Mutating a nanobody against a PqqD family protein

The target is an HPr-rel-A system PqqD family protein from Candidatus Accumulibacter, or possibly one domain of it. Its site combines strands with neighbouring helices.

Target sequence: MTRLLYRQLGDGAVVFDTANWHTHILTPAAAVIFEVFAEAGNGDAIAESRALELLREELDVDPGSPEMQQVLRSLQEMGMLAG

Starting nanobody sequence: EVQLVESGGGVVQPGGSLRLSCAASGFTFSDSAMHWVRQAPGKGPEWVSSIFSDGDSTLYADSVKGRFTISRDNSKNTLYLQMNSLRPEDTALYYCARTPYPGEYSIFSDSDFDYSSQGTLVTVSS

In silico complex, binder last:
Amino acid sequence: MTRLLYRQLGDGAVVFDTANWHTHILTPAAAVIFEVFAEAGNGDAIAESRALELLREELDVDPGSPEMQQVLRSLQEMGMLAG
Amino acid sequence: EVQLVESGGGVVQPGGSLRLSCAASGFTFSDSAMHWVRQAPGKGPEWVSSIFSDGDSTLYADSVKGRFTISRDNSKNTLYLQMNSLRPEDTALYYCARTPYPGEYSIFSDSDFDYSSQGTLVTVSS
Repeated sequence: MTRLLYRQLGDGAVVFDTANWHTHILTPAAAVIFEVFAEAGNGDAIAESRALELLREELDVDPGSPEMQQVLRSLQEMGMLAG
Repeated sequence: EVQLVESGGGVVQPGGSLRLSCAASGFTFSDSAMHWVRQAPGKGPEWVSSIFSDGDSTLYADSVKGRFTISRDNSKNTLYLQMNSLRPEDTALYYCARTPYPGEYSIFSDSDFDYSSQGTLVTVSS
């Protein structure tokens, strides 16, 4: 059973986490990040260093910004990032 | 201080309709994403629907899609949930919630919503 159930709705997305029964609502830009990390991990969590590389190199986004740190923390809580 | 006060719950037969309201104060309503969450007796909270501050984007749980409609009136600082074709499994205490819309890159988790109200009880019973 897949832990995260992802549904793209309009430009944004909803993710249901079956491990803790919590729902996450993603803006369109956050949904793009989610999809990139999910593809890179191919069903598994990705390393934090790989996530930072994807943000900088693939998405041209500053991983150090407070906004992006909040997104990364949320993705880590959802099990998208390994240690 | 953030205040959210729900109303409009009641007892209704299966197939019936109710419209819930949530009056908001203490924050800039038009800048916030708003949500409905419900909790059935003996169950954990279940996200129902969300409406974003800009673009009027709406999201629904699969269990309510096509039956419930979320809307907002920014001039009255009020959030609504129109519930049609109600079923016994919709019986729950319904809460409204808000999150500030922090910008382009945001993830809103129901565990982090600002819940500040008693909720309004909806009972669907034959």

Numbering is sequential along each chain and follows no antibody scheme. All structures here, and all verdicts on whether a mutation strengthens, weakens or maintains binding, are computed rather than measured.

In the starting model, the binder's long third hypervariable loop runs alongside target residues His22 to Thr27, pairing backbone to backbone through its Ser106, Phe108 and Asp110. Binder Tyr105 and Ile107 reach the helices, while Trp47 and Leu59 rest on the strands. Each trial modifies the best design so far, called the reference, and is compared with it.

Trial 1 changes binder aspartate 110 to arginine, and the predicted effect is strongly negative. Asp110 lies against target His22 and Thr23 and hydrogen bonds to both. With arginine, the binder cannot be placed reliably, so there are no new contacts to interpret. A long, positive side chain probably cannot substitute for a short hydrogen bond acceptor here.

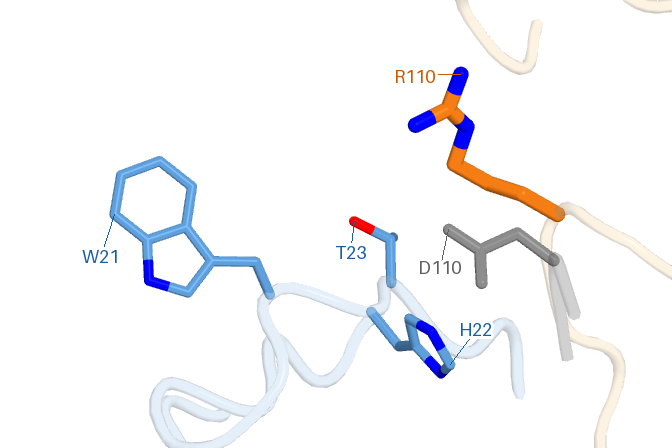
Aspartate 110 to arginine, with the old side chain in gray, the new one in orange, and target Trp21, His22 and Thr23 in blue. Here and below, any dashes link polar atoms that lie close in one sampled model; the text goes by what most predictions agree on, which may be fewer bonds.

Trial 2, glutamate 104 to aspartate, outperforms the reference in silico. The residue keeps its backbone hydrogen bonds to target Thr27 and Glu67 but leaves Ala29, and binder Phe108 gains contact with Thr27. The charge is unchanged, so the shorter side chain may simply let this version of the loop settle better. Asp104 is carried forward.

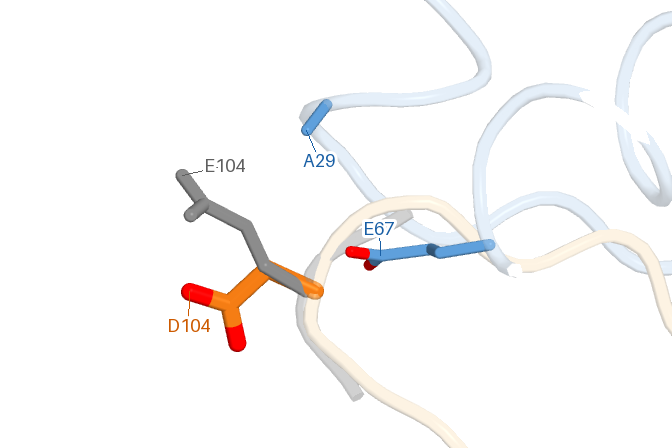
Glutamate 104 to aspartate, near target Ala29 and Glu67.

Trial 3, serine 109 to tyrosine, is strongly disfavored by the calculation. Ser109 hydrogen bonds to target His24, whereas the mutant yields no trustworthy arrangement of the complex. Both side chains carry a hydroxyl, but tyrosine holds it beyond a bulky ring, probably too far out to make the same bond.

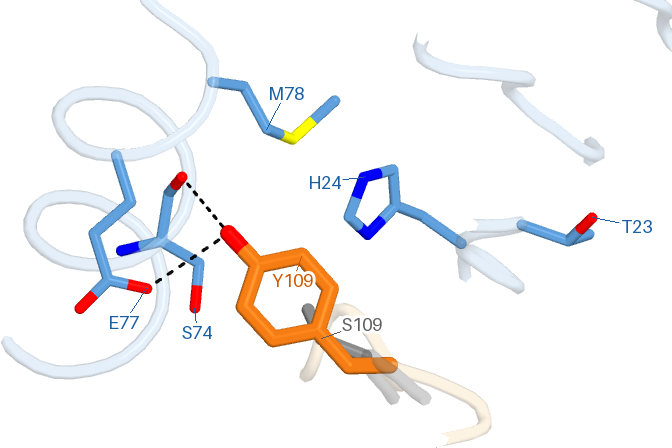
Serine 109 to tyrosine, with target His24, Ser74, Glu77 and Met78.

In trial 4, phenylalanine 108 to alanine is far inferior by the score. The backbone pairing with target Ile25 survives, but the ring's packing against Ile25 and Thr27 disappears, as does a backbone hydrogen bond from binder Tyr105 to target Glu67. A methyl group seems too small to cover this surface.

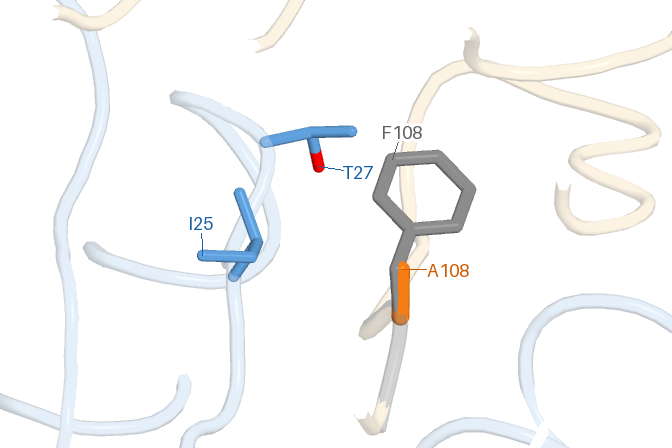
Phenylalanine 108 to alanine, beside target Ile25 and Thr27.

Trial 5 changes tyrosine 105 to phenylalanine and is predicted to be deleterious. Either ring touches target Ala29, Ile33, Val61, Glu67 and Met68, and the backbone hydrogen bond to Glu67 remains. The contacts do not explain why removing the hydroxyl is costly. Tyr105 stays.

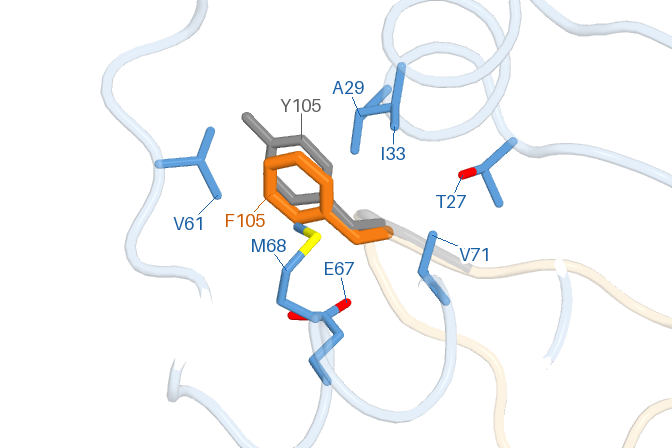
Tyrosine 105 to phenylalanine, among target Ala29, Ile33, Val61, Glu67 and Met68.

Trial 6 combines proline 102 to serine, serine 106 to valine and phenylalanine 108 to tyrosine, and the predicted effect is positive. Position 102 stays peripheral, grazing target Glu67 instead of Gln70. Val106 preserves the backbone bonds to target Thr27, and Tyr108 keeps the one to Ile25, though it loses the packing that phenylalanine made.

Elsewhere, binder Leu59, Tyr101 and Ile107 gain contact with target Ala13, Gln70 and His24 respectively, while Tyr105 loses its backbone bond to target Glu67. The benefit may come from a small resettling across the interface, and no single mutation can take the credit. All three enter the reference.

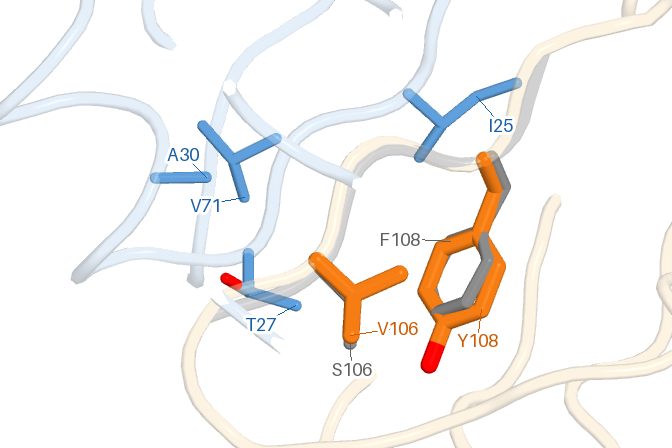
Serine 106 to valine and phenylalanine 108 to tyrosine, with target Ile25, Thr27, Ala30 and Val71.

Trial 7 applies tyrosine 105 to phenylalanine to this new reference and is predicted to be neutral. The ring still meets target Ala29, Val61 and Met68, and adds Ile33. Binder Tyr101 gains a hydrogen bond to target Gln70, while Leu59 slips off target Ala13. Set beside trial 5, this suggests that the hydroxyl's value depends on the surrounding loop. The reference keeps tyrosine.

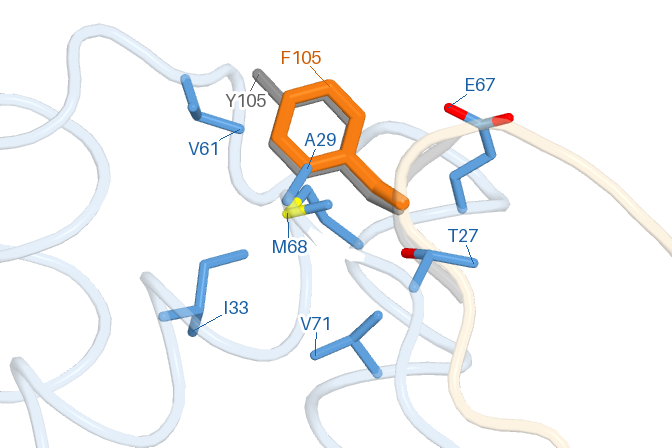
Tyrosine 105 to phenylalanine, with target Ala29, Ile33, Val61 and Met68.

Trial 8 brings together threonine 58 to lysine, isoleucine 107 to leucine and tyrosine 108 to phenylalanine, and underperforms badly in silico. Thr58 only brushes target Asp11, and lysine finds no lasting partner. Leu107 gains a backbone bond to target Gln70 but loses the hydrophobic Leu75 and Met78, while Phe108 rests on Ile25. The contacts of binder Leu59 with target Ala13 and of Asp104 with target Glu67 also go. Poorer packing against the helix is a plausible cause, though the mutations cannot be separated here.

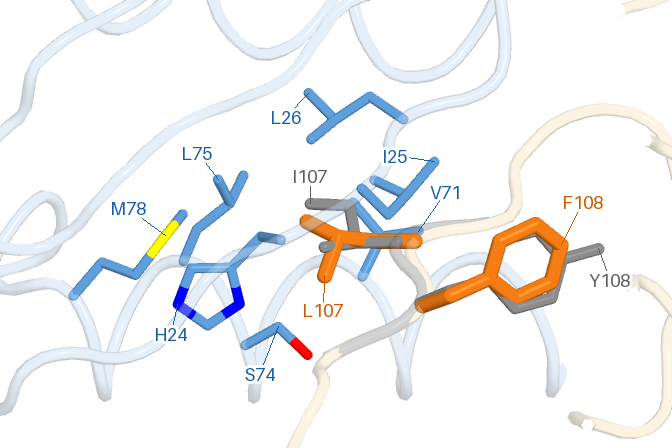
Isoleucine 107 to leucine and tyrosine 108 to phenylalanine, with target Ile25, Leu26, Leu75 and Met78.

In trial 9, leucine 59 to glycine, tyrosine 108 to valine and serine 109 to valine are together strongly disfavored by the calculation. Leu59 covers target Leu9, Asp11, Gly12 and Ala13, whereas glycine scarcely reaches Leu9. Val108 retains its backbone pairing, and Val109 trades the hydrogen bond to target His24 for packing on His22 and His24. Binder Trp47 and Ile107 also lose some packing. New contacts, including binder His35 on target Ile25 and Phe52 on target Leu9, apparently fail to compensate.

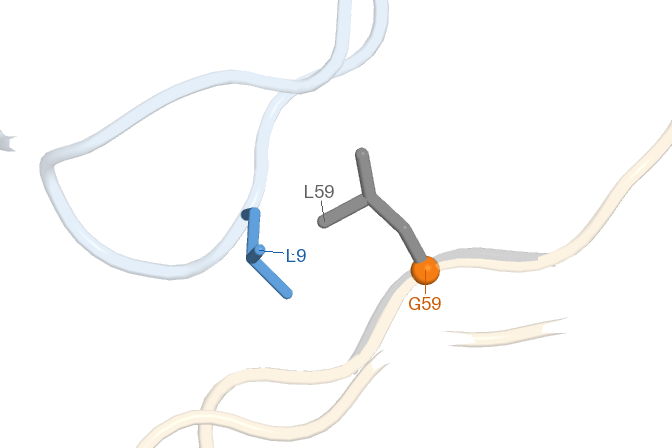
Leucine 59 to glycine near target Leu9, with the old binder laid onto the new pose.

Trial 10 makes isoleucine 107 to leucine alone, and the result is inferior by the score. Ile107 nestles among target His24, Leu26, Val71, Ser74, Leu75 and Met78. Leucine gives up Val71, Leu75 and Met78, and binder Leu59 leaves target Ala13. These side chains are isomers, so the difference is probably one of shape: isoleucine branches closer to the backbone and seems to fit this hydrophobic patch better.

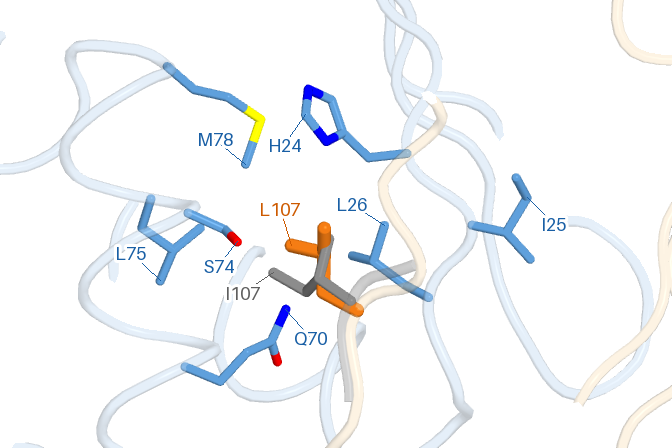
Isoleucine 107 to leucine, among target His24, Leu26, Ser74, Leu75 and Met78.

Trial 11, glycine 103 to threonine, is predicted to be highly deleterious. Gly103 merely skims target Thr27 and Glu67, and threonine makes no consistent contact. Binder Ile107 gains target Ala30, but Asp104 loses its backbone bond to target Glu67, and Tyr101 and Leu59 part from target Gln70 and Ala13. Glycine permits backbone angles that are difficult for threonine, so it may matter by shaping the loop.

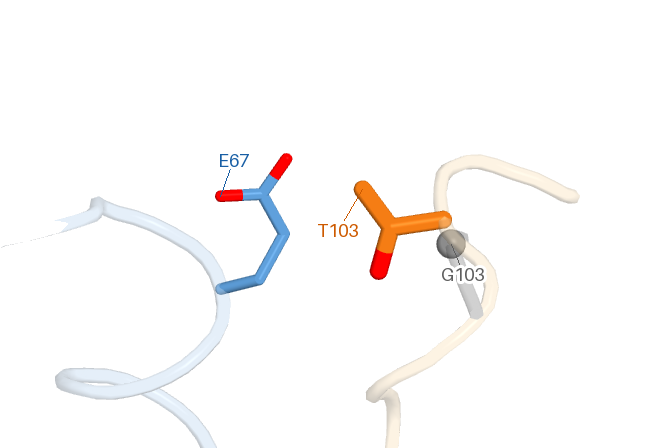
Glycine 103 to threonine, near target Glu67.

Trial 12 combines serine 57 to asparagine, glycine 103 to asparagine and valine 106 to phenylalanine, with a strongly negative predicted effect. Both asparagines lose the faint contacts of their predecessors. Phe106 keeps its backbone bonds and adds packing on target Glu67, Met68 and Val71, and its neighbours gain packing too. However, binder Asp104 loses its backbone bonds to target Thr27 and Glu67, and its negative charge now sits near that of Glu67. Lost bonds and repulsion may outweigh the extra packing.

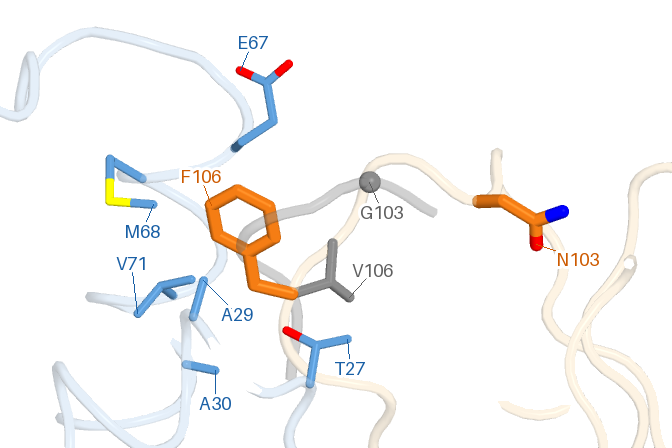
Valine 106 to phenylalanine and glycine 103 to asparagine, with target Thr27, Glu67, Met68 and Val71.

Trial 13, aspartate 104 to glutamate, is about level with the reference by the score. The backbone bonds to target Thr27 and Glu67 persist. Binder Tyr105 regains its own bond to Glu67, while Leu59 loses target Ala13. The advantage of aspartate in trial 2 thus seems to depend on its neighbours. Asp104 is retained.

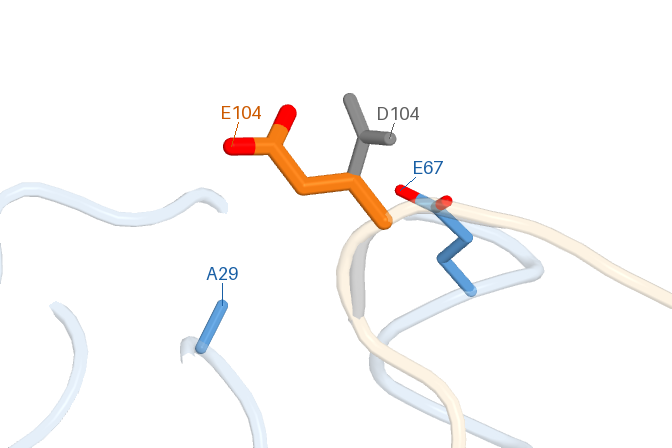
Aspartate 104 to glutamate, near target Ala29 and Glu67.

In trial 14, tyrosine 108 to alanine underperforms by a wide margin in silico. Pairing with target Ile25 remains, and binder Tyr105 and Val106 even gain contacts with target Glu67 and Thr27, so the contacts do not account for the drop. As in trial 4, removing the ring is costly, perhaps because it shields the paired backbones or supports the loop.

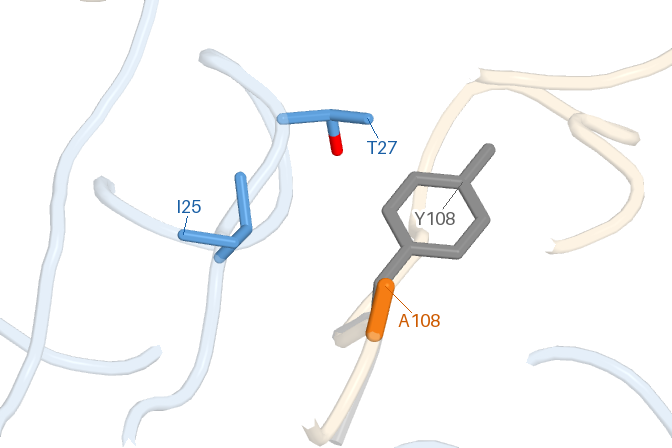
Tyrosine 108 to alanine, beside target Ile25 and Thr27.

Trial 15 changes tyrosine 108 to threonine, which the calculation strongly disfavors. The backbone bond to target Ile25 holds, and binder Tyr105 and Val106 make the same gains as with alanine. However, Ser109 loses its hydrogen bond to target His24, and Leu59 loses target Ala13. A hydroxyl on a small side chain appears to be no replacement for the ring.

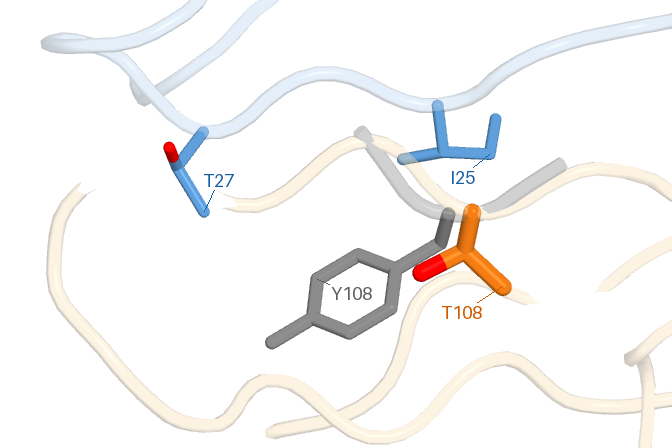
Tyrosine 108 to threonine, beside target Ile25 and Thr27.

Trial 16 makes aspartate 104 to glutamate, valine 106 to serine and tyrosine 108 to phenylalanine, and the predicted effect is negative. All three keep their backbone bonds, Phe108 lies against target Ile25 and Thr27, and binder Tyr105 bonds to target Glu67 again. Yet the packing that binder Leu59, Tyr101 and Ile107 gained in trial 6 is lost. Ser102 is still present and Glu104 alone is neutral, which suggests that Val106, Tyr108 or both contribute to that earlier gain.

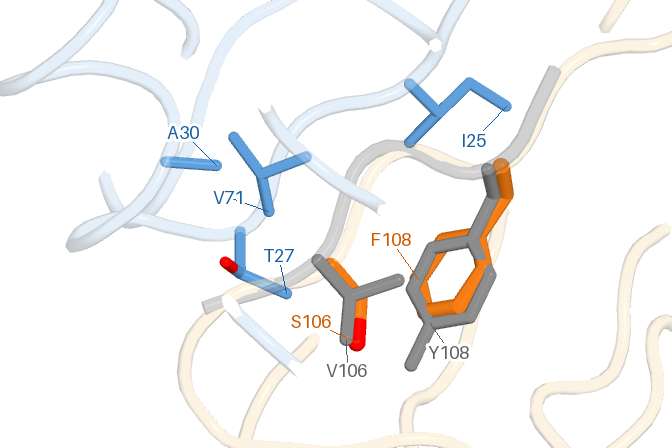
Valine 106 to serine and tyrosine 108 to phenylalanine, with target Ile25, Thr27, Ala30 and Val71.

Trial 17, comprising phenylalanine 52 to tyrosine, aspartate 104 to asparagine and tyrosine 108 to leucine, is inferior by the score. Tyr52 loses the hold that phenylalanine has on target Ile25 and Thr27, while Asn104 and Leu108 keep their backbone bonds. The binder shifts: its Trp47 leaves target Leu9, Val14 and Thr23, its Val37 and Pro45 meet Ile25, and its Glu46 meets Leu9. The new seating may be poorer, but no one mutation can be blamed.

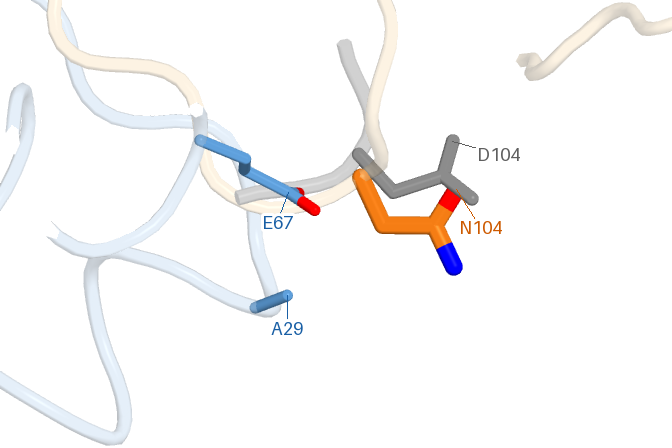
Aspartate 104 to asparagine, near target Ala29 and Glu67.

The best design overall comes from trial 6, carrying proline 102 to serine, glutamate 104 to aspartate, serine 106 to valine and phenylalanine 108 to tyrosine. It far outperforms the starting nanobody in silico, and its interface is predicted with moderate confidence.

Final nanobody sequence: EVQLVESGGGVVQPGGSLRLSCAASGFTFSDSAMHWVRQAPGKGPEWVSSIFSDGDSTLYADSVKGRFTISRDNSKNTLYLQMNSLRPEDTALYYCARTPYSGDYVIYSDSDFDYSSQGTLVTVSS

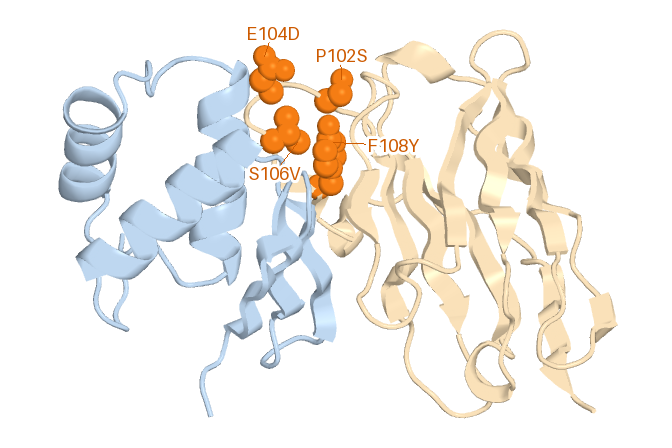
The whole final complex, with the target in pale blue, the binder in pale orange and the side chains that differ from the start as orange spheres.

Against this target, the predictions favor a loop whose backbone pairs with target Thr27, Ile25 and Thr23 through binder positions 106, 108 and 110. Along that loop they prefer isoleucine at 107 for the hydrophobic patch between strand and helix, an aromatic ring at 108, and the short, polar Ser109 and Asp110 for the target's histidines. Glycine is favored at 103, and either acidic residue serves at 104 in the final loop. Tyrosine at 105 matches or beats phenylalanine. Val106 is supported only in combination, and the hydrophobic Trp47, Phe52 and Leu59 cover the strands in the model but are never varied alone.

The calculations argue against a large replacement at 109 or 110, a small side chain at 108, leucine at 107 and the loss of Gly103. They also caution against adding packing at the expense of the loop's backbone hydrogen bonds, especially when an acidic side chain ends up beside target Glu67.